User: What is the target, and where does the antibody sit on it?

Expert: It is non-histone chromosomal protein 6, a DNA-binding protein from Schizosaccharomyces. The site combines a lysine- and arginine-rich loop near the N-terminus with helices that display aromatic and aliphatic side chains. All structures and binding outcomes here are computed, and none is measured.

User: These are the sequences.

Target: MPRAAKSSRKKDPNTPKRNMSAFMFFSIENREKMKTDNPDATFGQLGSLLGKRWKELTSTEREPYEEKARQDKERYERERKEYDTKLANGEKTGKASAPAAAAAAKEE

Starting antibody Fv: VH: EVQLLESGGGLVQPGGSLRLSCAASGFTFSSYFMSWVRQAPGKGLEWVSAIHNEENDGYYADSVKGRFTISRDNSKNTLYLQMNSLRAEDTAVYYCVKDGEEEYYLPTGELDSWGRGTTVTVSS VL: QSVLTQPPSVSEAPGQRVTIACSGSSSNIGENDVSWYQQLPGKAPTLLIYYDDERASGVSDRFSGSKSGTSASLAISGLQSEDEADYYCAAFDFSLNAIVFGGGTKVTVL

Modelled complex:
């Protein structure tokens, strides 16, 4: 009986959560409205509609999401620097820093 | 440890159908997008479809829209791909893949766990 | 033809450095993180790099990723025979509503 294949490599669970892009902020914040406006759309069709809408937005309309993305990138870069410092000092192993940054990103 | 085991591949004529299954273990299956990625003989990787943790519909590559249906049964930790109207260009190894966490509402392409694949051959 | 463009092959002597370019657009690499996969001959792909430049668990620091604008790069230093594999870049594309891959790059150790 052949052995089930397995991945040899995983994301490090201690790595900081990635920063979200402006499109990801837009998508998360506008998915429910898009669903309300398109009640027959499937989950995947909502994704396509969000992508289309994003392309249609003006620079002014994108700016709130671009600002959220910049702030989240700053959070990620800070957490990444702390993580890299721990690795360089041999201080790793153990739990990731608290996911406070991910929770903070959602508070906006 | 994450394990993904695909089954249901085989030889089928053009226009036929197959249903692929993927048994998952070693992680909280319902917390993740799951994806199918395929590789035609001697060719590169092509993402096929992904499904969010709850719905019986998902995201599809244009090459398979309308012909393939992704689904999952979280109570059985099983991912499915129903493939209809099969064509010669669907011939490939199909990999079951663990994708990103559901909270992002998009497949992230951080495909950290791959099955060994199941082979689908579409030939007359 | 793949959405992301990679050279079909690169070769170098053991101990040397190779780089693999991955060229995309504003709807994929320009907006979203790049991941890289290694596929050894006859094996399933495995994750190598995610978040543009973060190595997966167990990946040697000889591998490094980077991104600038709409292009990404994978570098392999200290090239060894076990690095002979196909390497793929990937990213989400919001215009296609899909994960897109590069065409793959075969690395040969001379």
């Amino acid at each position: 009986m052949p052995r089930a294949a397995k991945s040899s490599r995983k994301k490090d669970p201690n790595t900081p959560k990635r920063n979200m892009s402006a499109f990801m902020f837009f998508s998360i914040e506008n998915r429910e409205k898009m669903k309300t406006d398109n009640p027959d759309a499937t989950f995947g069709q909502l994704g396509s509609l969000l992508g289309k809408r994003w392309k249609e937005l003006t620079s002014t309309e994108r700016e709130p999401y671009e600002e959220k993305a910049r702030q989240d990138k700053e959070r990620y870069e800070r957490e990444r620097k702390e993580y890299d410092t721990k690795l360089a000092n041999g201080e790793k192993t153990g739990k990731a820093s608290a996911p406070a940054a991910a929770a903070a990103a959602k508070e906006e | 440890e994450v394990q993904l085991l695909e089954s249901g591949g085989g030889l089928v004529q053009p226009g036929g159908s197959l249903r692929l299954s993927c048994a998952a273990s070693g992680f909280t299956f319902s917390s993740y997008f799951m994806s199918w990625v395929r590789q035609a003989p001697g060719k590169g990787l092509e993402w096929v479809s992904a499904i969010h943790n709850e719905e019986n519909d998902g995201y599809y590559a244009d090459s398979v829209k309308g012909r393939f249906t992704i689904s999952r049964d979280n109570s059985k930790n099983t991912l499915y791909l129903q493939m209809n109207s099969l064509r010669a260009e669907d011939t490939a190894v199909y990999y079951c893949v663990k994708d990103g966490e559901e909270e992002y509402y998009l497949p992230t392409g951080e495909l950290d766990s791959w099955g060994r694949g199941t082979t689908v051959t579409v030939s007359s | 033809q793949s959405v992301l463009t990679q050279p079909p092959s690169v070769s170098e002597a053991p101990g040397q450095r190779v780089t693999i370019a991955c060229s995309g657009s504003s709807s994929n690499i320009g907006e979203n993180d790049v991941s890289w996969y290694q596929q050894l001959p006859g094996k399933a792909p495995t994750l190598l790099i995610y978040y543009d430049d973060e190595r997966a668990s167990g990946v040697s620091d000889r591998f490094s990723g980077s991104k600038s604008g709409t292009s990404a790069s994978l570098a392999i230093s200290g090239l060894q025979s076990e690095d002979e594999a196909d390497y793929y870049c990937a990213a989400f594309d919001f215009s296609l509503n899909a994960i897109v891959f590069g065409g793959g790059t075969k690395v040969t150790v001379l």

Numbering is sequential along each chain. H: and L: mark the heavy and light chains, and target residues have no prefix.

The first design is H:E101A/L:D53S. H:E101 forms a salt bridge with K17, while L:D53 grazes R80. What happens?

Expert: The pair is predicted to be harmless, with no gain either, so the starting antibody remains the current lead. The alanine only brushes K11, and the serine makes no lasting contact. The bridge may be dispensable because H:E103 also pairs with K17 in the starting design.

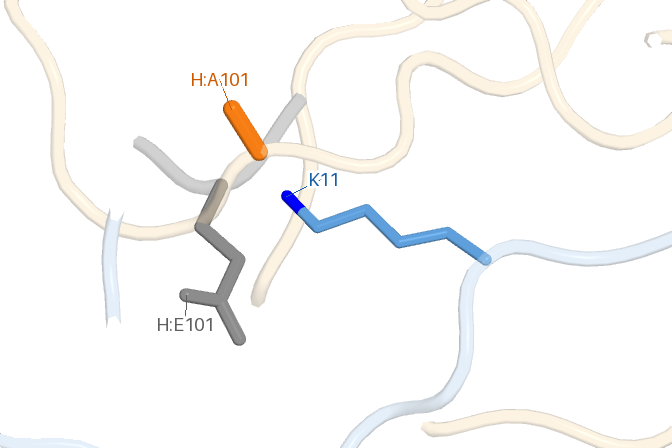
H:E101A near K11, with the old side chain gray, the new one orange and the target's residues blue. The close-ups each come from a single predicted structure, whose polar contacts are dashed; only those that persist from model to model count as bonds in the text.

User: What about H:Y59P/H:Y105L? Both tyrosines lie against F43 and hydrogen-bond to R31, H:Y105 through its backbone.

Expert: This is expected to enhance affinity, and it becomes the current lead. The proline rests on G44, and the leucine lightly touches I28, R31 and F43. Elsewhere, L:F92 meets F23 and L:Y51 gains a backbone hydrogen bond to R18. Less bulk may let the antibody settle differently, though neither edit can be credited alone.

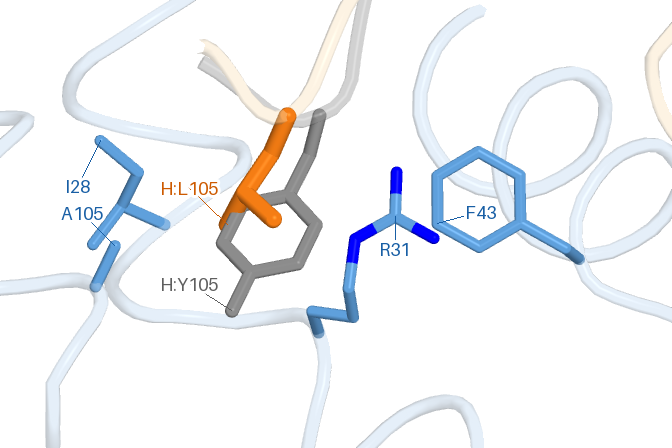
H:Y105L beside I28, R31 and F43.

User: Next is H:L105M/L:S57G. The leucine has those light contacts, and L:S57 in CDR-L2 makes a backbone-to-backbone hydrogen bond with K10.

Expert: The modelled interaction stays about the same, so neither edit is kept. Methionine lies more fully against R31 and F43, but glycine gives up the K10 bond and only skims R9. A salt bridge from H:E101 to K11 also goes. Gains and losses may cancel.

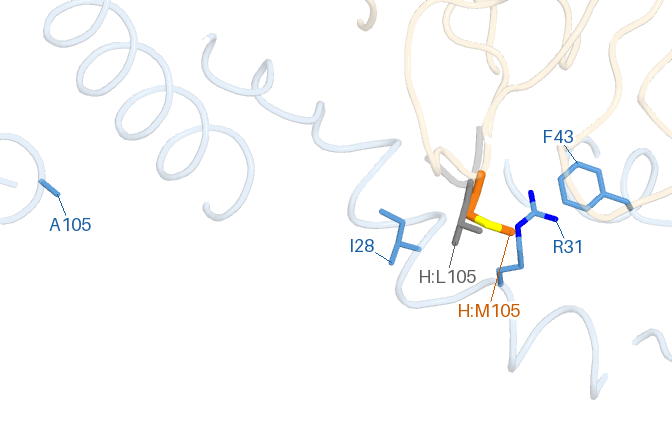
H:L105M with I28, R31 and F43.

User: And H:Y104N/L:D33T? H:Y104 in CDR-H3 touches M24 and P99 and hydrogen-bonds to the R18 backbone. L:D33 in CDR-L1 forms a salt bridge with R18.

Expert: That is a predicted loss, and the current lead stands. Asparagine has no lasting contact, threonine hardly reaches R18, and L:Y51 and L:D52 lose their bonds to that arginine too. A small polar side chain probably cannot replace a ring on this nonpolar surface, though the removed charge may also matter.

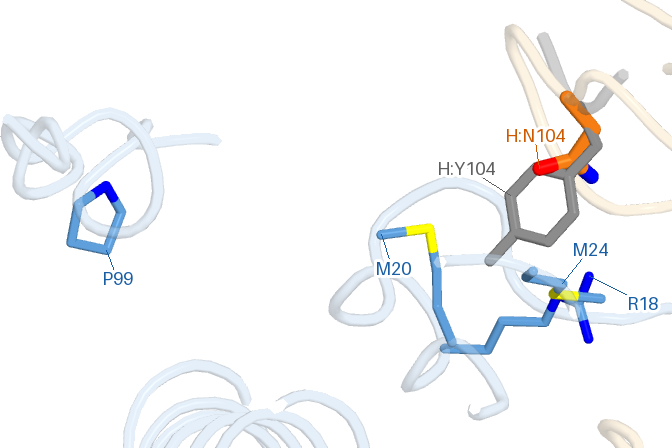
H:Y104N among R18, M20, M24 and P99.

User: How does L:E31F/L:E54L fare? L:E31 sits against S21 and F23 and hydrogen-bonds to the backbone of A22 and F23. L:E54 pairs with R80.

Expert: The modelled interaction gets much weaker, and both edits are dropped. Phenylalanine merely grazes S21, while leucine leans on T15 and R80. Although L:D53 takes over the R80 salt bridge, a phenyl ring cannot replace the glutamate's hydrogen bonds. Those bonds are a plausible cause, but the two edits are not separated.

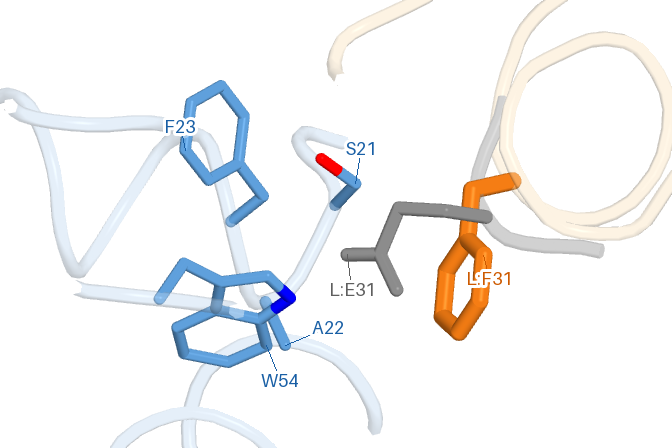
L:E31F by S21, A22, F23 and W54.

User: Consider H:H52L/L:Y50W. H:H52 in CDR-H2 contacts F43, and the framework residue L:Y50 lies along K11.

Expert: These are expected to reduce affinity, so the current lead is unchanged. Leucine loses F43, tryptophan only brushes R9, and the antibody shifts on the target. H:E101 and L:Y51 also lose their bonds to K11. The larger ring may fit poorly beside the basic loop.

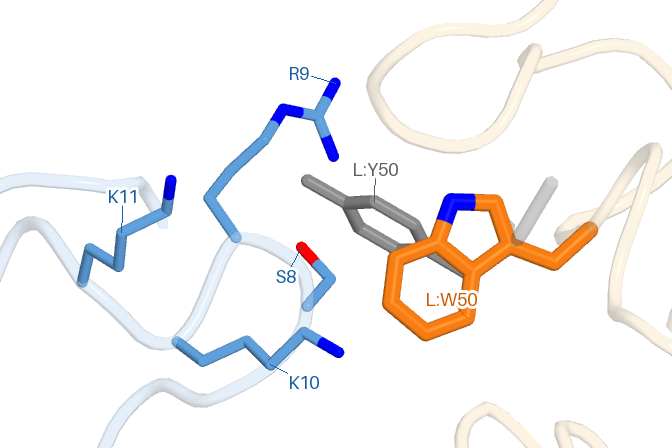
L:Y50W alongside S8, R9, K10 and K11.

User: What of H:H52Y/H:P59Y? The histidine touches F43, and the proline touches G44.

Expert: The pair is predicted to be harmful and is set aside. The restored H:Y59 reaches F43, but H:Y52 finds no stable contact. Neither leucine nor tyrosine reproduces the histidine's contact, which suggests that its compact ring suits the space.

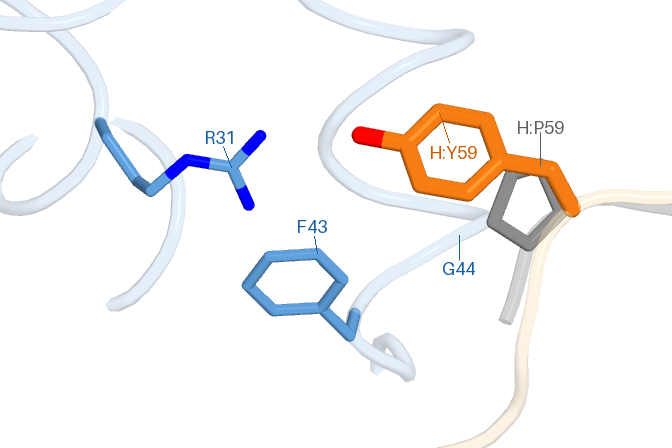
H:P59Y near R31, F43 and G44.

User: Then H:P59Y/H:P107F? H:P59 rests on G44, while H:P107 in CDR-H3 has no lasting target contact.

Expert: The modelled interaction gets weaker, and neither edit carries forward. Tyrosine covers F43 and G44, but the phenylalanine stays off the target. Nearby, H:Y104 loses M24 and H:L106 trades F23 for S27. H:P107 may therefore help by shaping the loop that presents these neighbors.

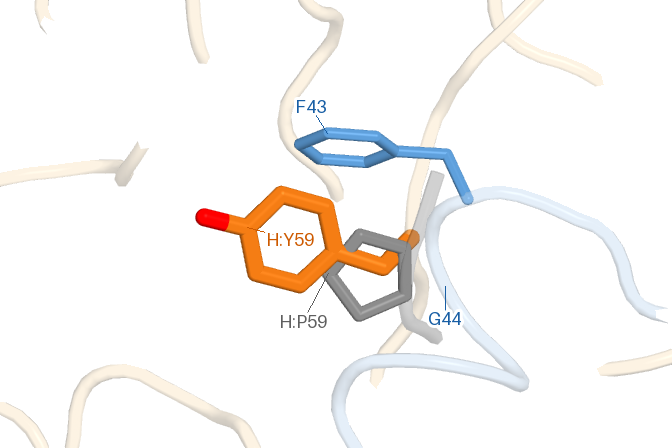
H:P59Y with F43 and G44.

User: What about H:D57S/H:L105V? H:D57 in CDR-H2 lies against T42, and H:L105 lightly contacts I28, R31 and F43.

Expert: It is a predicted loss, leaving the current lead in place. Serine just skims F43 and G44. Valine touches I28 and makes a backbone hydrogen bond to R31, but misses F43. H:H52 loses F43 as well, and H:Y104 loses M24, so the shorter side chains may leave this nonpolar patch less well covered.

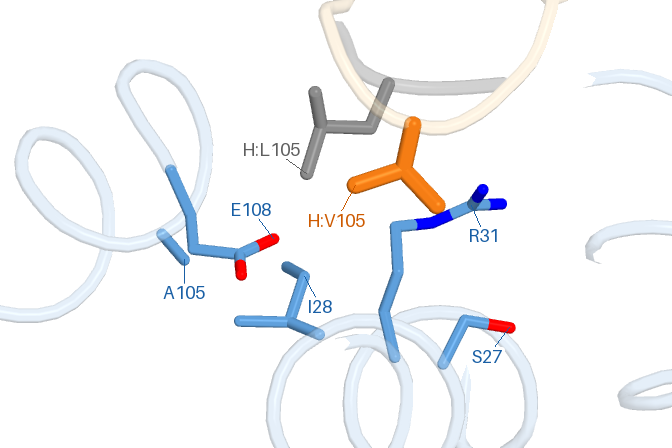
H:L105V near S27, I28 and R31.

User: And H:P59Y/L:F94Y? The proline contacts G44, and L:F94 in CDR-L3 nestles against F23, W54 and K55.

Expert: Predicted affinity is essentially unchanged, and the edits are not adopted. H:Y59 meets F43, while L:Y94 keeps the old contacts and adds G51. Against that, H:F33 loses F43 and L:F92 loses F23. The aromatic pocket seems to accept either ring.

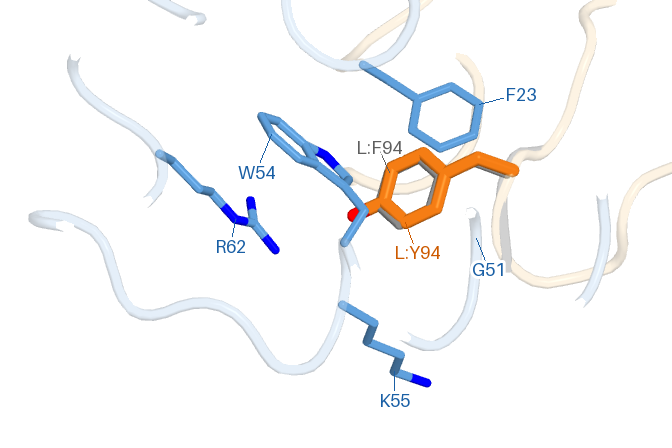
L:F94Y among F23, G51, W54 and K55.

User: How about H:P59Y/L:Y51L? Again the proline sits on G44. L:Y51 in CDR-L2 contacts R18 and Y76, hydrogen-bonds to K11, and bonds to R18 through its backbone.

Expert: The modelled interaction gets stronger, making this the current lead. H:Y59 contacts F43, and leucine keeps R18 and Y76 without the hydrogen bonds. The antibody shifts: H:Y104 gains side-by-side contact with R18 and M20, and H:E101 bridges to K17, although L:D52 loses its R18 bridge. Since H:P59Y brings no predicted gain in its other pairings, the smaller leucine may be what permits a better fit, but it is never tried alone.

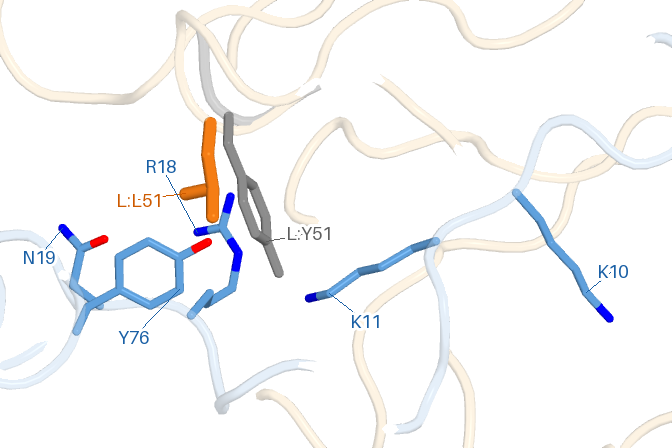
L:Y51L near K11, R18 and Y76.

User: Next is H:L105I/H:E110R. H:L105 now touches M24, S27, I28, R31 and F43. H:E110, also in CDR-H3, forms salt bridges with K11 and R18.

Expert: This is predicted to be harmful and is not kept. Isoleucine retains only S27 and I28, and arginine puts a positive charge close to K11. The antibody moves, losing the bonds from H:E101 to K17 and from L:Q38 to R9. Charge repulsion and poorer nonpolar contact could both contribute.

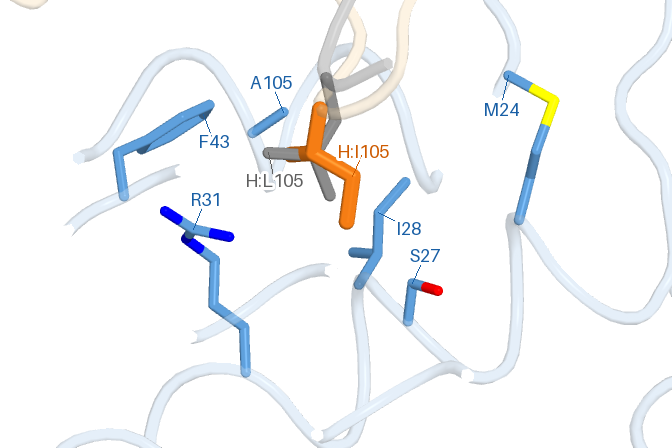
H:L105I amid M24, S27, I28, R31 and F43.

User: What does H:E55D/H:L105I do? H:E55 in CDR-H2 lies against F43, and the leucine spans the same patch as before.

Expert: It is expected to reduce affinity, so the current lead holds. Aspartate scarcely reaches F43. Isoleucine keeps M24, S27 and I28 but again misses R31 and F43. Like valine, it branches next to the backbone, which may limit its reach, though each such design carries another edit.

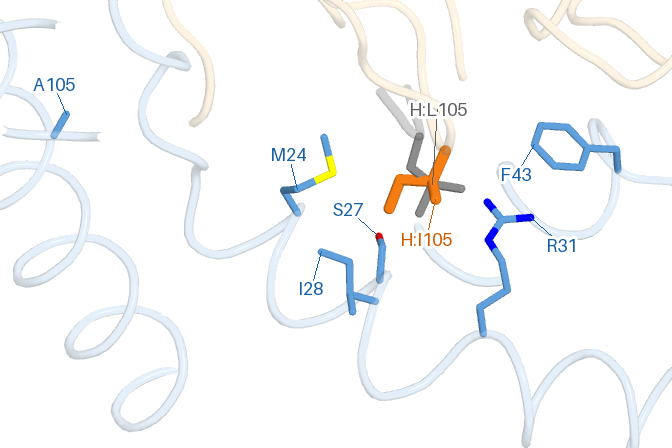
H:L105I with M24, S27, I28, R31 and F43.

User: And H:E55Y/L:D33S? H:E55 contacts F43, and L:D33 has its salt bridge with R18.

Expert: The pair is predicted to be helpful and becomes the current lead. Tyrosine has no lasting contact, and serine only grazes R18, so their own contacts do not explain the gain. Elsewhere, H:F33 regains F43, H:E101 presses against K17 and H:E103 meets P99, while H:L106 loses M24. The benefit may be indirect.

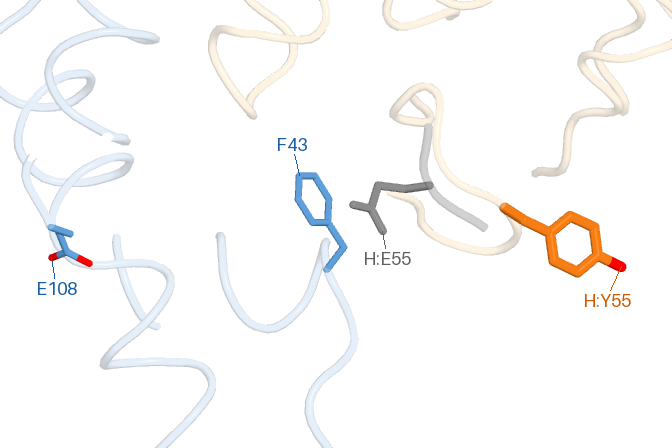
H:E55Y in the vicinity of F43.

User: Which design is best overall?

Expert: That last one, with a large predicted gain over the start and a confidently modelled interface. It carries H:E55Y/H:Y105L/L:D33S/L:Y51L, and heavy position 59 is back to tyrosine.

Final sequence: VH: EVQLLESGGGLVQPGGSLRLSCAASGFTFSSYFMSWVRQAPGKGLEWVSAIHNEYNDGYYADSVKGRFTISRDNSKNTLYLQMNSLRAEDTAVYYCVKDGEEEYLLPTGELDSWGRGTTVTVSS VL: QSVLTQPPSVSEAPGQRVTIACSGSSSNIGENSVSWYQQLPGKAPTLLIYLDDERASGVSDRFSGSKSGTSASLAISGLQSEDEADYYCAAFDFSLNAIVFGGGTKVTVL

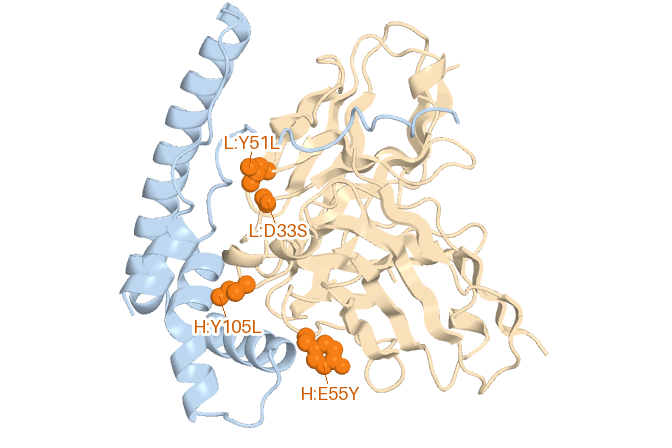
The whole final complex, with the target pale blue, the binder pale orange and side chains that differ from the start as orange spheres.

User: So what does this target want from a binder?

Expert: Because the edits come in pairs, preferences at single positions remain inferences. On the helices, the predictions favor well-fitted rings and nonpolar side chains. H:F33, H:H52 and H:Y59 gather around F43, and H:L105 reaches I28 and F43, with methionine apparently tolerated there. H:Y104 covers M20 and M24, while phenylalanine or tyrosine at L:94 sits by F23 and W54. Leucine at L:51 suits R18 and Y76.

They also favor well-placed acids: H:E110 facing K11 and R18, L:E54 facing R80, and L:E31 hydrogen-bonding to the backbone of A22 and F23. Not every salt bridge seems necessary, since designs lacking those of H:E101 or L:D33 can hold or improve predicted affinity.

The predictions disfavor designs that replace L:E31 and L:E54 with hydrophobic residues, put a positive charge at H:110, shrink H:Y104, or place valine or isoleucine at H:105. Replacing H:H52, H:P107 or L:Y50 also accompanies weaker modelled binding.